The target was a KAP NTPase domain-containing protein from a marine sediment metagenome: MENKINVIPLNNIDKSILEFLQNRLRNIFKKETCILDKINVPGNSFDQSRNQHNANKILNYLIENLPSKNIQDISLAILDLDIFVPSLNFVFGLAVNFPRICLISTARLDPLFYTNFNYSLKSKSLTPGLIKKAIIFV

The starting design was a minibinder of 84 residues: MKKNYPTKEEIKKDLDEEFKELKKEVKELKKAGKNEEIKELIKAFIEDLLVDIILFIMQYQDDQERQQFFWEEIRKNMKEVLNI

The two are predicted to dock like this:
């Protein structure tokens, strides 16, 4: 039984980023890759003192509310808000093996996070060395 | 268990090389006053970096130390780019 990759936007993820990821992940993994409907970030994940969302609480919510009917599917949840785990100041992401879920935050990759840019940006084609290394890992 | 993945030293080397090229291009575009091209270049670089982060997390989900190292190297290099 074949599995697929389900890209799940949490909060406000730019459609162009989702389409970019769909195309790249499909080509890298040679798997059907689908963009699913947005899931709201669970309100109880927000930690006001840190101004960040607890990644463990978001993962637990996703485990209980996963839209995919096939347990073999890979879920990639993309969030534009900053996340942490209690022992660290932040994390890029967090994952669980069953069901297979990867939670990734783009917050610290957004140029606005660093420079207060208020721009819409257009995509360009790239061939960075990091992509070659990542392909070897998989 | 097979370990065909990069060490922290290899991660740093690869990131430094990729950011070196980005910094060079940003400097040239800034001299030419091409600010919109700088933004597009950075966006495209970040999109490819996001793919690498996703692949890294999918492979190293239990290795929070290596994840933090990866982030700190990205953070340091990105601050340099943005201060050009």
């Amino acid at each position: 039984m074949e599995n697929k990759i389900n890209v799940i936007p949490l909060n406000n993820i730019d459609k162009s980023i989702l389409e970019f990821l769909q195309n790249r992940l499909r080509n890298i993994f040679k798997k059907e890759t689908c963009i699913l409907d947005k899931i709201n970030v669970p309100g109880n994940s927000f930690d006001q003192s840190r101004n960040q969302h607890n990644a463990n609480k978001i993962l637990n919510y996703l485990i209980e509310n996963l839209p995919s009917k096939n347990i073999q599917d890979i879920s990639l949840a993309i969030l534009d808000l900053d996340i942490f785990v209690p022992s660290l100041n932040f994390v890029f992401g967090l994952a669980v093996n069953f069901p297979r879920i990867c939670l990734i935050s783009t917050a610290r990759l957004d140029p606005l996070f660093y420079t207060n840019f208020n721009y819409s940006l257009k995509s360009k084609s790239l061939t960075p060395g990091l992509i070659k290394k990542a392909i070897i890992f998989v | 268990m097979k370990k065909n993945y990069p060490t922290k030293e290899e991660i740093k080397k690869d990131l430094d090389e990729e950011f070196k090229e980005l910094k060079k291009e940003v400097k040239e575009l800034k001299k030419a006053g091409k600010n919109e091209e700088i933004k597009e270049l950075i966006k495209a670089f970040i999109e490819d970096l996001l793919v690498d982060i996703i692949l890294f997390i999918m492979q190293y989900q239990d290795d929070q130390e290596r994840q933090q190292f990866f982030w700190e190297e990205i953070r340091k290099n990105m601050k340099e780019v943005l201060n050009i």

The site was largely hydrophobic, spanning helical target residues such as Phe20, Leu21 and Leu109, strand residues such as Leu76 and Ile104, and a loop bearing Phe92. The binder met it mainly with its second helix, helped by its third. All the structures and outcomes that follow were computed, and none was measured in an experiment.

## Trial 1: E47F and I74F

Together, E47F and I74F ranked worse than the parent, meaning the best design so far. Binder Glu47 had rested against target Phe20, and phenylalanine there also reached Ile17, Phe113 and Phe117. Meanwhile, binder position 74 traded target Phe92 for Leu109, and the binder shifted. Leaving Phe92 may have been costly, but the two replacements were not tested separately.

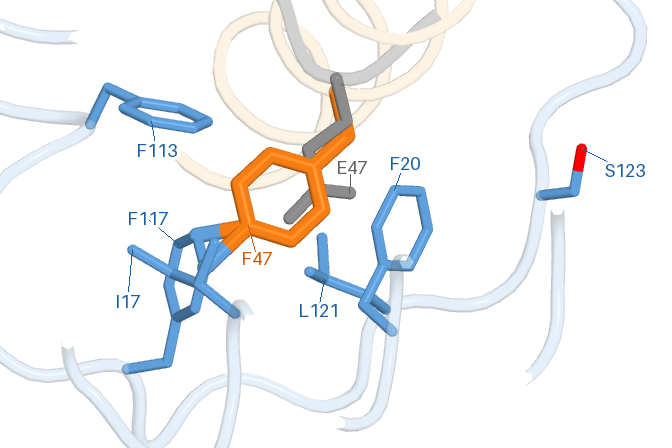
E47F near target Ile17, Phe20, Phe113 and Phe117, with the old side chain gray, the new one orange and target residues blue. These views use one predicted model apiece and draw its polar contacts as dashes; only those that persist from model to model count as bonds in the text.

## Trial 2: F45D and V51Q

The pair F45D and V51Q ranked far worse. Binder Val51 had lain against target Phe20 and Arg24, while binder Phe45 had no lasting partner on the target. The variant could not be placed reliably. Polar groups may have disturbed the interface, the binder's own core, or both.

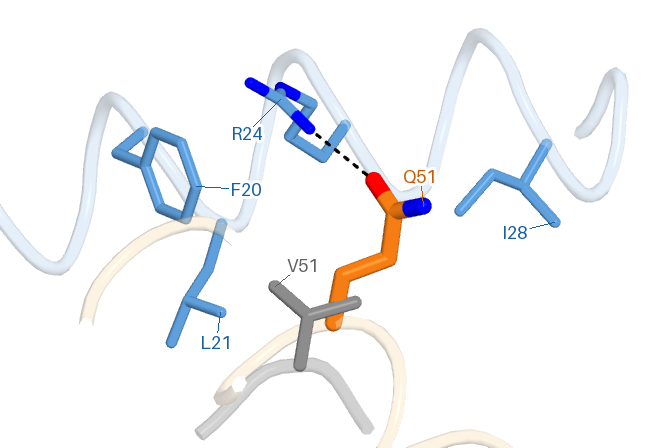
V51Q with target Phe20, Leu21, Arg24 and Ile28.

## Trial 3: L50F

On its own, L50F ranked far worse. Binder Leu50 had nestled among target Leu21, Thr106 and Leu109, and with phenylalanine no trustworthy complex emerged. Both side chains are hydrophobic, so the likely trouble was the size and rigidity of the ring.

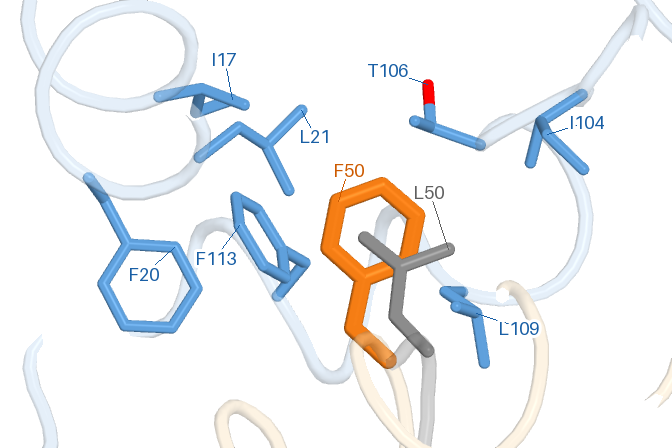
L50F among target Leu21, Ile104, Thr106 and Leu109.

## Trial 4: E40A and L50Y

Combining E40A with L50Y also ranked far worse. Binder Glu40 had made no consistent target contact, and the new arrangement was too uncertain to interpret. Given the previous trial, the main suspect was the aromatic ring introduced where leucine had met target Leu21, Thr106 and Leu109.

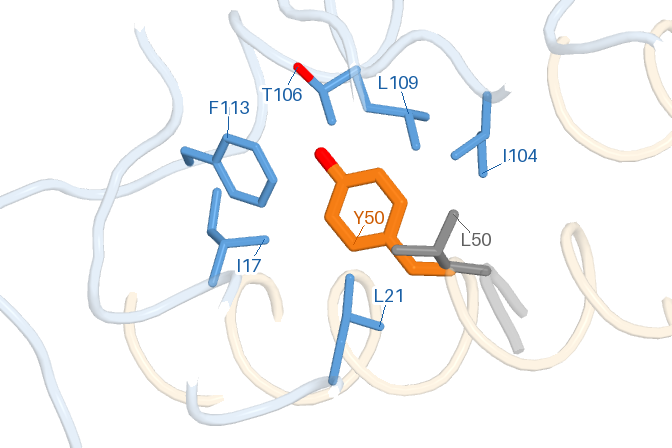
L50Y with target Ile17, Leu21, Thr106 and Leu109.

## Trial 5: D48E and F70H

With D48E and F70H, the design ranked better and became the parent. Binder Asp48 had touched target Ile131; in the shifted complex, glutamate, one methylene longer, formed a salt bridge with target Arg24. Binder position 70 had no steady partner before or after. The charge pair was the more visible explanation, though the histidine may have contributed.

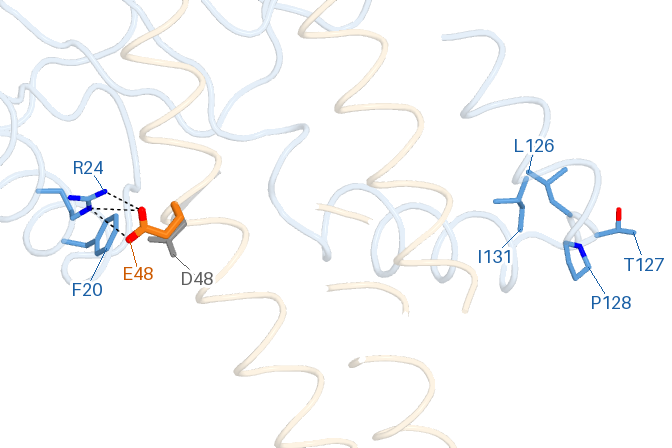
D48E beside target Phe20, Arg24 and Ile131.

## Trial 6: N83L

The replacement N83L left the ranking about the same and was not kept. Although the binder moved, neither asparagine nor leucine at this loop position held on to the target, so the added hydrophobic surface apparently went unused.

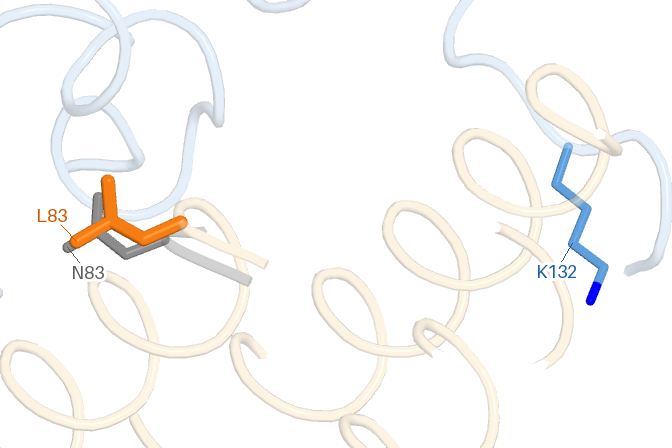
N83L shown with target Lys132.

## Trial 7: I54L

The I54L variant ranked worse. Binder Ile54 had fitted against target Leu21, Leu76 and Ile104. Leucine kept Leu76 but otherwise met Leu25 and Cys102, and binder Lys79 lost target Tyr114. These side chains differ only in branching, which suggested that shape mattered at this spot.

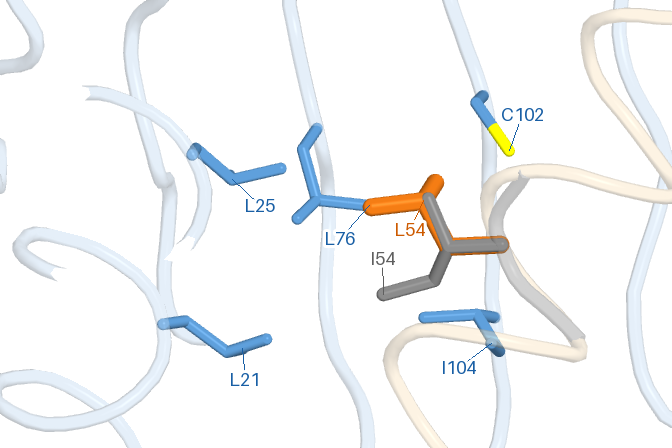
I54L among target Leu21, Leu25, Leu76, Cys102 and Ile104.

## Trial 8: Q61A

Next came Q61A, which ranked worse. From a loop, binder Gln61 had leaned on target Ala95 and hydrogen-bonded to Asn97; alanine retained only Ala95. Farther away, binder Lys79 and Leu82 lost target Tyr114 and Pro111, respectively. The cost could have come from the missing bond or the wider rearrangement.

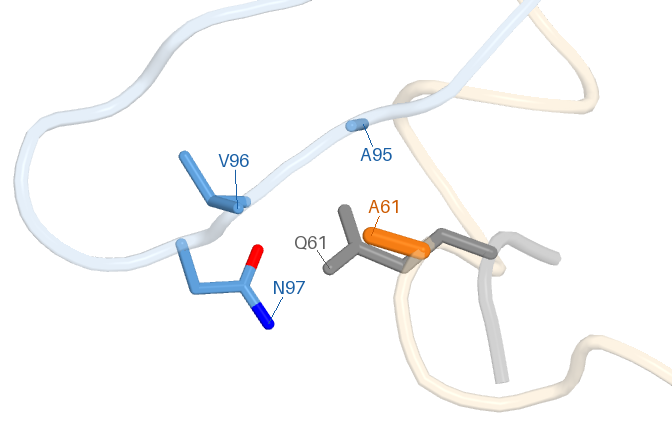
Q61A beside target Ala95, Val96 and Asn97.

## Trial 9: Q61M and W71Q

A design carrying Q61M and W71Q ranked worse. Methionine touched target Ala95, Asn97, Arg100 and Cys102 but gave up the hydrogen bond. Binder Trp71 had covered target Val91 and Phe92; glutamine kept Phe92 and bonded to the backbone there and at Gly93. Binder Leu50 also slipped off target Leu21 and Ile104. The new polar contacts perhaps failed to repay the lost hydrophobic packing, with neither replacement clearly responsible.

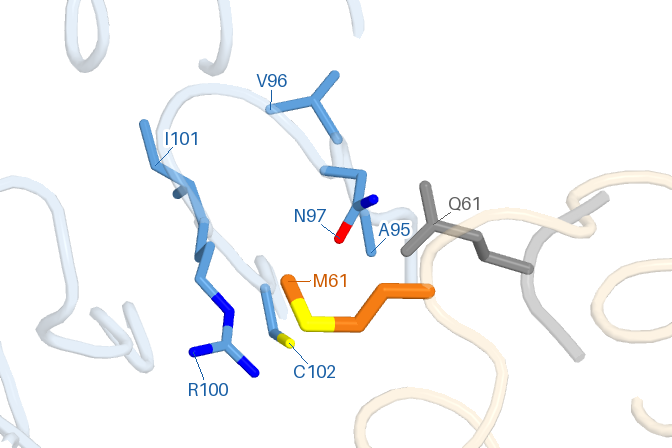
Q61M with target Ala95, Asn97, Arg100 and Cys102.

## Trial 10: K79R

K79R ranked about level with the parent, which stayed in place. Lysine and arginine both lay against target Tyr114, so either long, positive side chain seemed able to do the job.

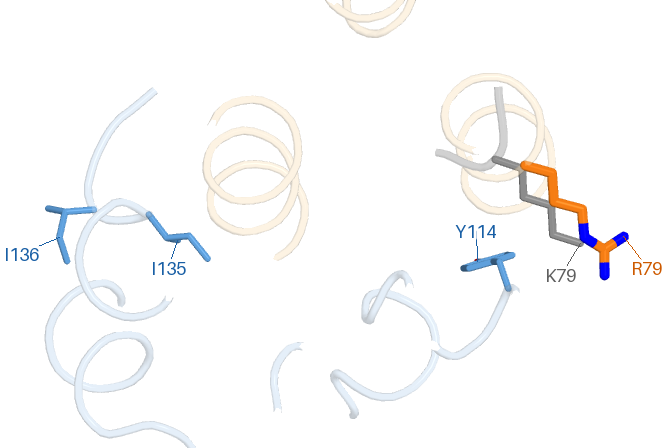
K79R near target Tyr114, Ile135 and Ile136.

## Trial 11: Q64L and E72Q

Q64L with E72Q made little difference to the ranking, and neither was retained. Binder position 64 went from grazing target Leu88 to sitting against it, while position 72 lost its faint contact with target Phe90. These changes may have been too peripheral to matter, or may have cancelled out.

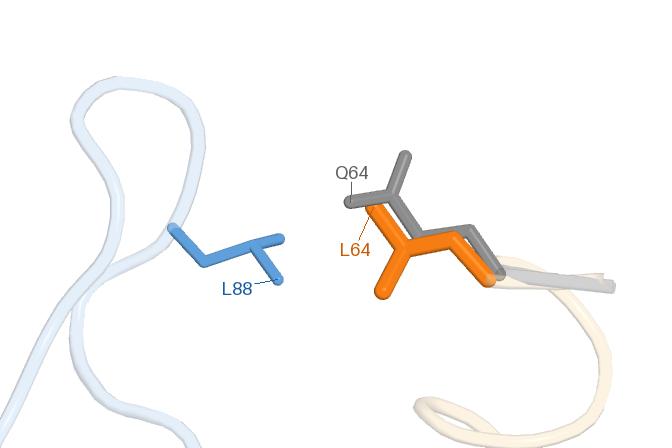
Q64L beside target Leu88, with the old binder laid onto the new pose.

## Trial 12: E47K and M58F

After E47K and M58F, the ranking was essentially unchanged, and the parent stood. Binder position 47 stayed on target Phe20 despite its reversed charge, suggesting a contact made through the carbon chain. Binder position 58 kept target Cys102 and exchanged Phe29 for Ile74, one hydrophobic partner for another.

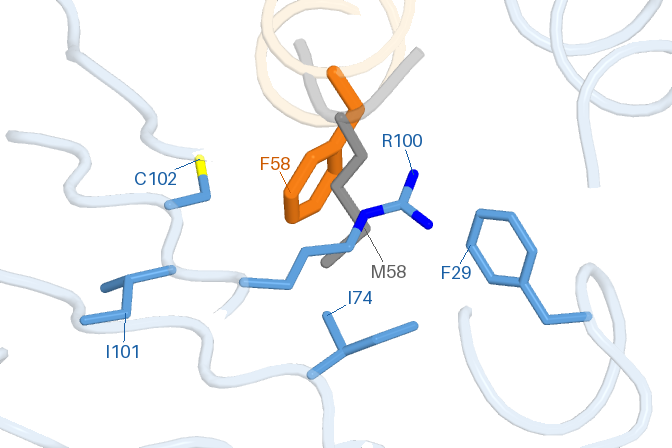
M58F among target Phe29, Ile74 and Cys102.

## Trial 13: I42W and K43R

The combination of I42W and K43R ranked about the same and was set aside. Binder Ile42 had only brushed target Pro111, and tryptophan only brushed Phe137. Binder position 43 lost a marginal contact with target Ser16. The extra bulk apparently found little to grip.

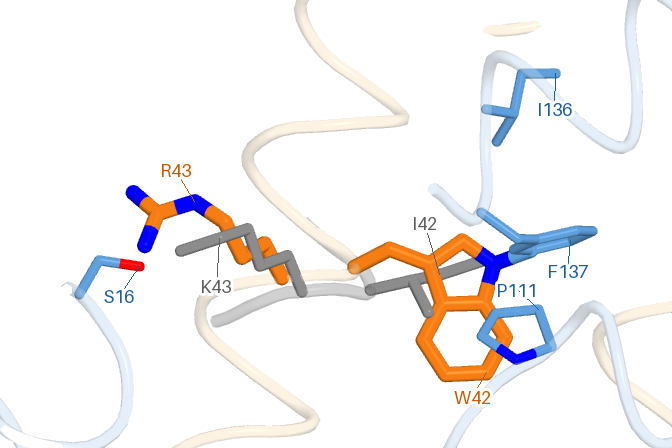
I42W and K43R with target Ser16, Pro111 and Phe137.

## Trial 14: R75V

R75V ranked far better and was carried forward. Binder Arg75 had lain against target Phe90, whereas valine engaged both Phe90 and Phe92. As the binder resettled, its Gln61 gained a hydrogen bond to target Arg100 and its Met78 reached target Leu109. A compact nonpolar group plausibly suited this aromatic loop. Removing the charge may also have helped, since Arg75 had been close to target Arg108 in the starting design.

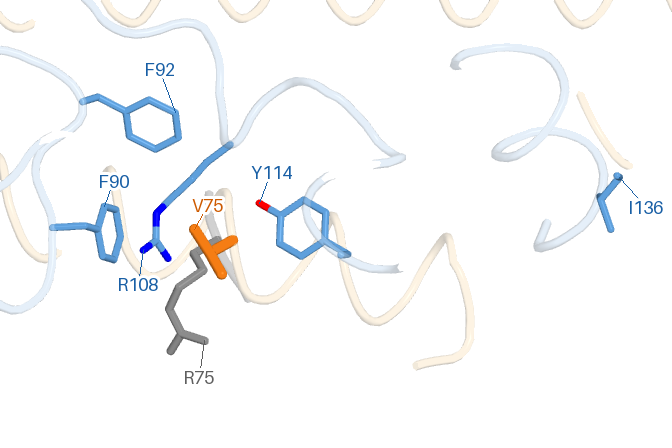
R75V with target Phe90, Phe92 and Arg108.

## Trial 15: L50Y

Tried alone on the new parent, L50Y ranked worse. Tyrosine kept target Thr106 and Leu109 but exchanged Leu21 for Ile17. Binder Met58 left target Phe29, and both it and binder Gln61 lost their hydrogen bonds to target Arg100. The ring seemed to displace the helix, in keeping with the earlier aromatic replacements here.

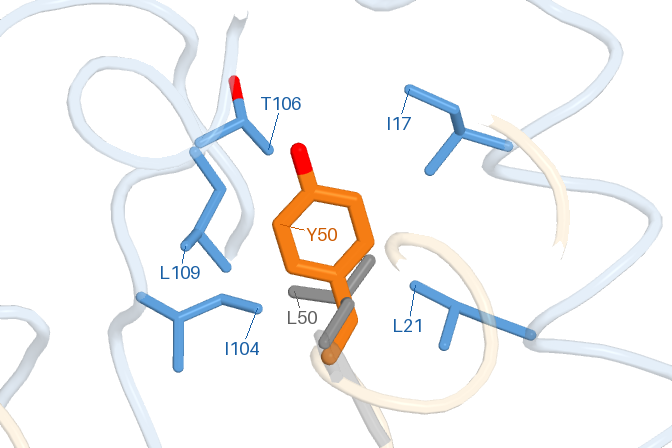
L50Y among target Ile17, Leu21, Thr106 and Leu109.

## Trial 16: Q61S

Q61S ranked roughly even with the parent and was not adopted. Binder Gln61 had hydrogen-bonded to target Asn97, Arg100 and the backbone of Ala95, yet serine kept no stable contact. The contacts did not explain this tolerance. Alanine had ranked worse in an earlier parent, but these bonds were evidently not always essential.

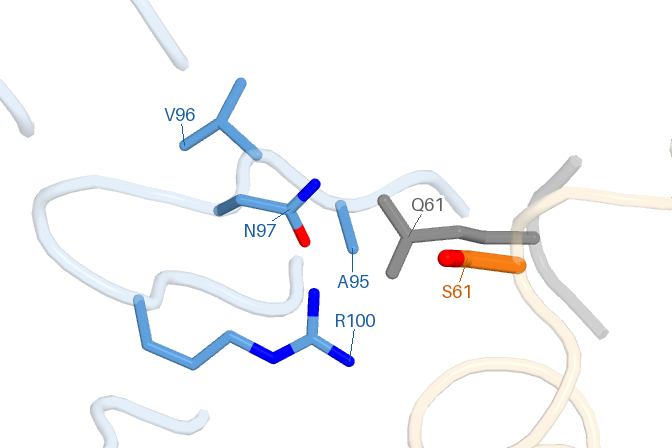
Q61S near target Ala95, Asn97 and Arg100.

## Trial 17: E47D

With E47D, the ranking hardly moved, and the parent was retained. The shorter acid still reached target Phe20, suggesting that this contact did not need glutamate's full length.

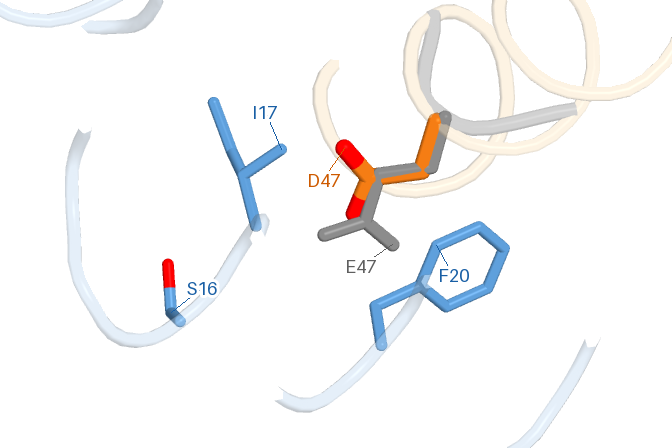
E47D beside target Ser16, Ile17 and Phe20.

## What the predictions favored

The best design came from trial 14, carried D48E, F70H and R75V, and ranked far better than the start, with a confidently predicted interface: MKKNYPTKEEIKKDLDEEFKELKKEVKELKKAGKNEEIKELIKAFIEELLVDIILFIMQYQDDQERQQFHWEEIVKNMKEVLNI

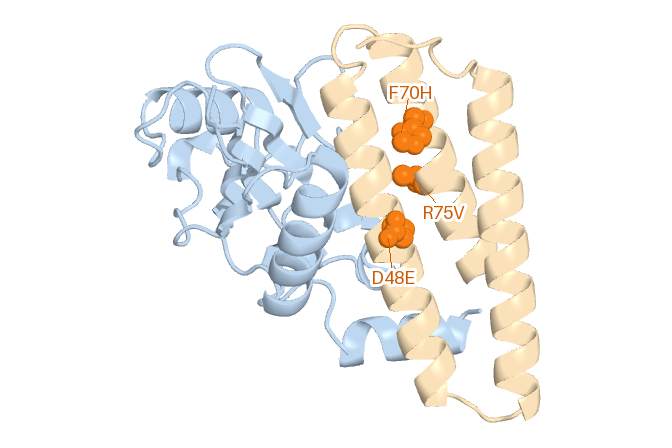
The whole final complex, with the target pale blue, the binder pale orange and the side chains changed by D48E, F70H and R75V as orange spheres.

The predictions favored an aliphatic face on the binder's second helix, with Leu50 against target Leu21, Thr106 and Leu109, and Ile54 against target Leu21, Leu76 and Ile104. On the third helix, they favored small, nonpolar Val75, which joined binder Trp71 and Ile74 around target Phe92. Binder Glu48 opposite target Arg24 looked useful, though it was never separated from His70. Binder positions 47, 79 and 83 accepted some alternatives, and position 61 gave mixed results.

The clearest things to avoid were aromatic rings at binder position 50, altered branching at 54 and arginine at 75. Less directly, paired replacements argued against polar residues at 45, 51 and 71, and against phenylalanine at 47 and 74 together.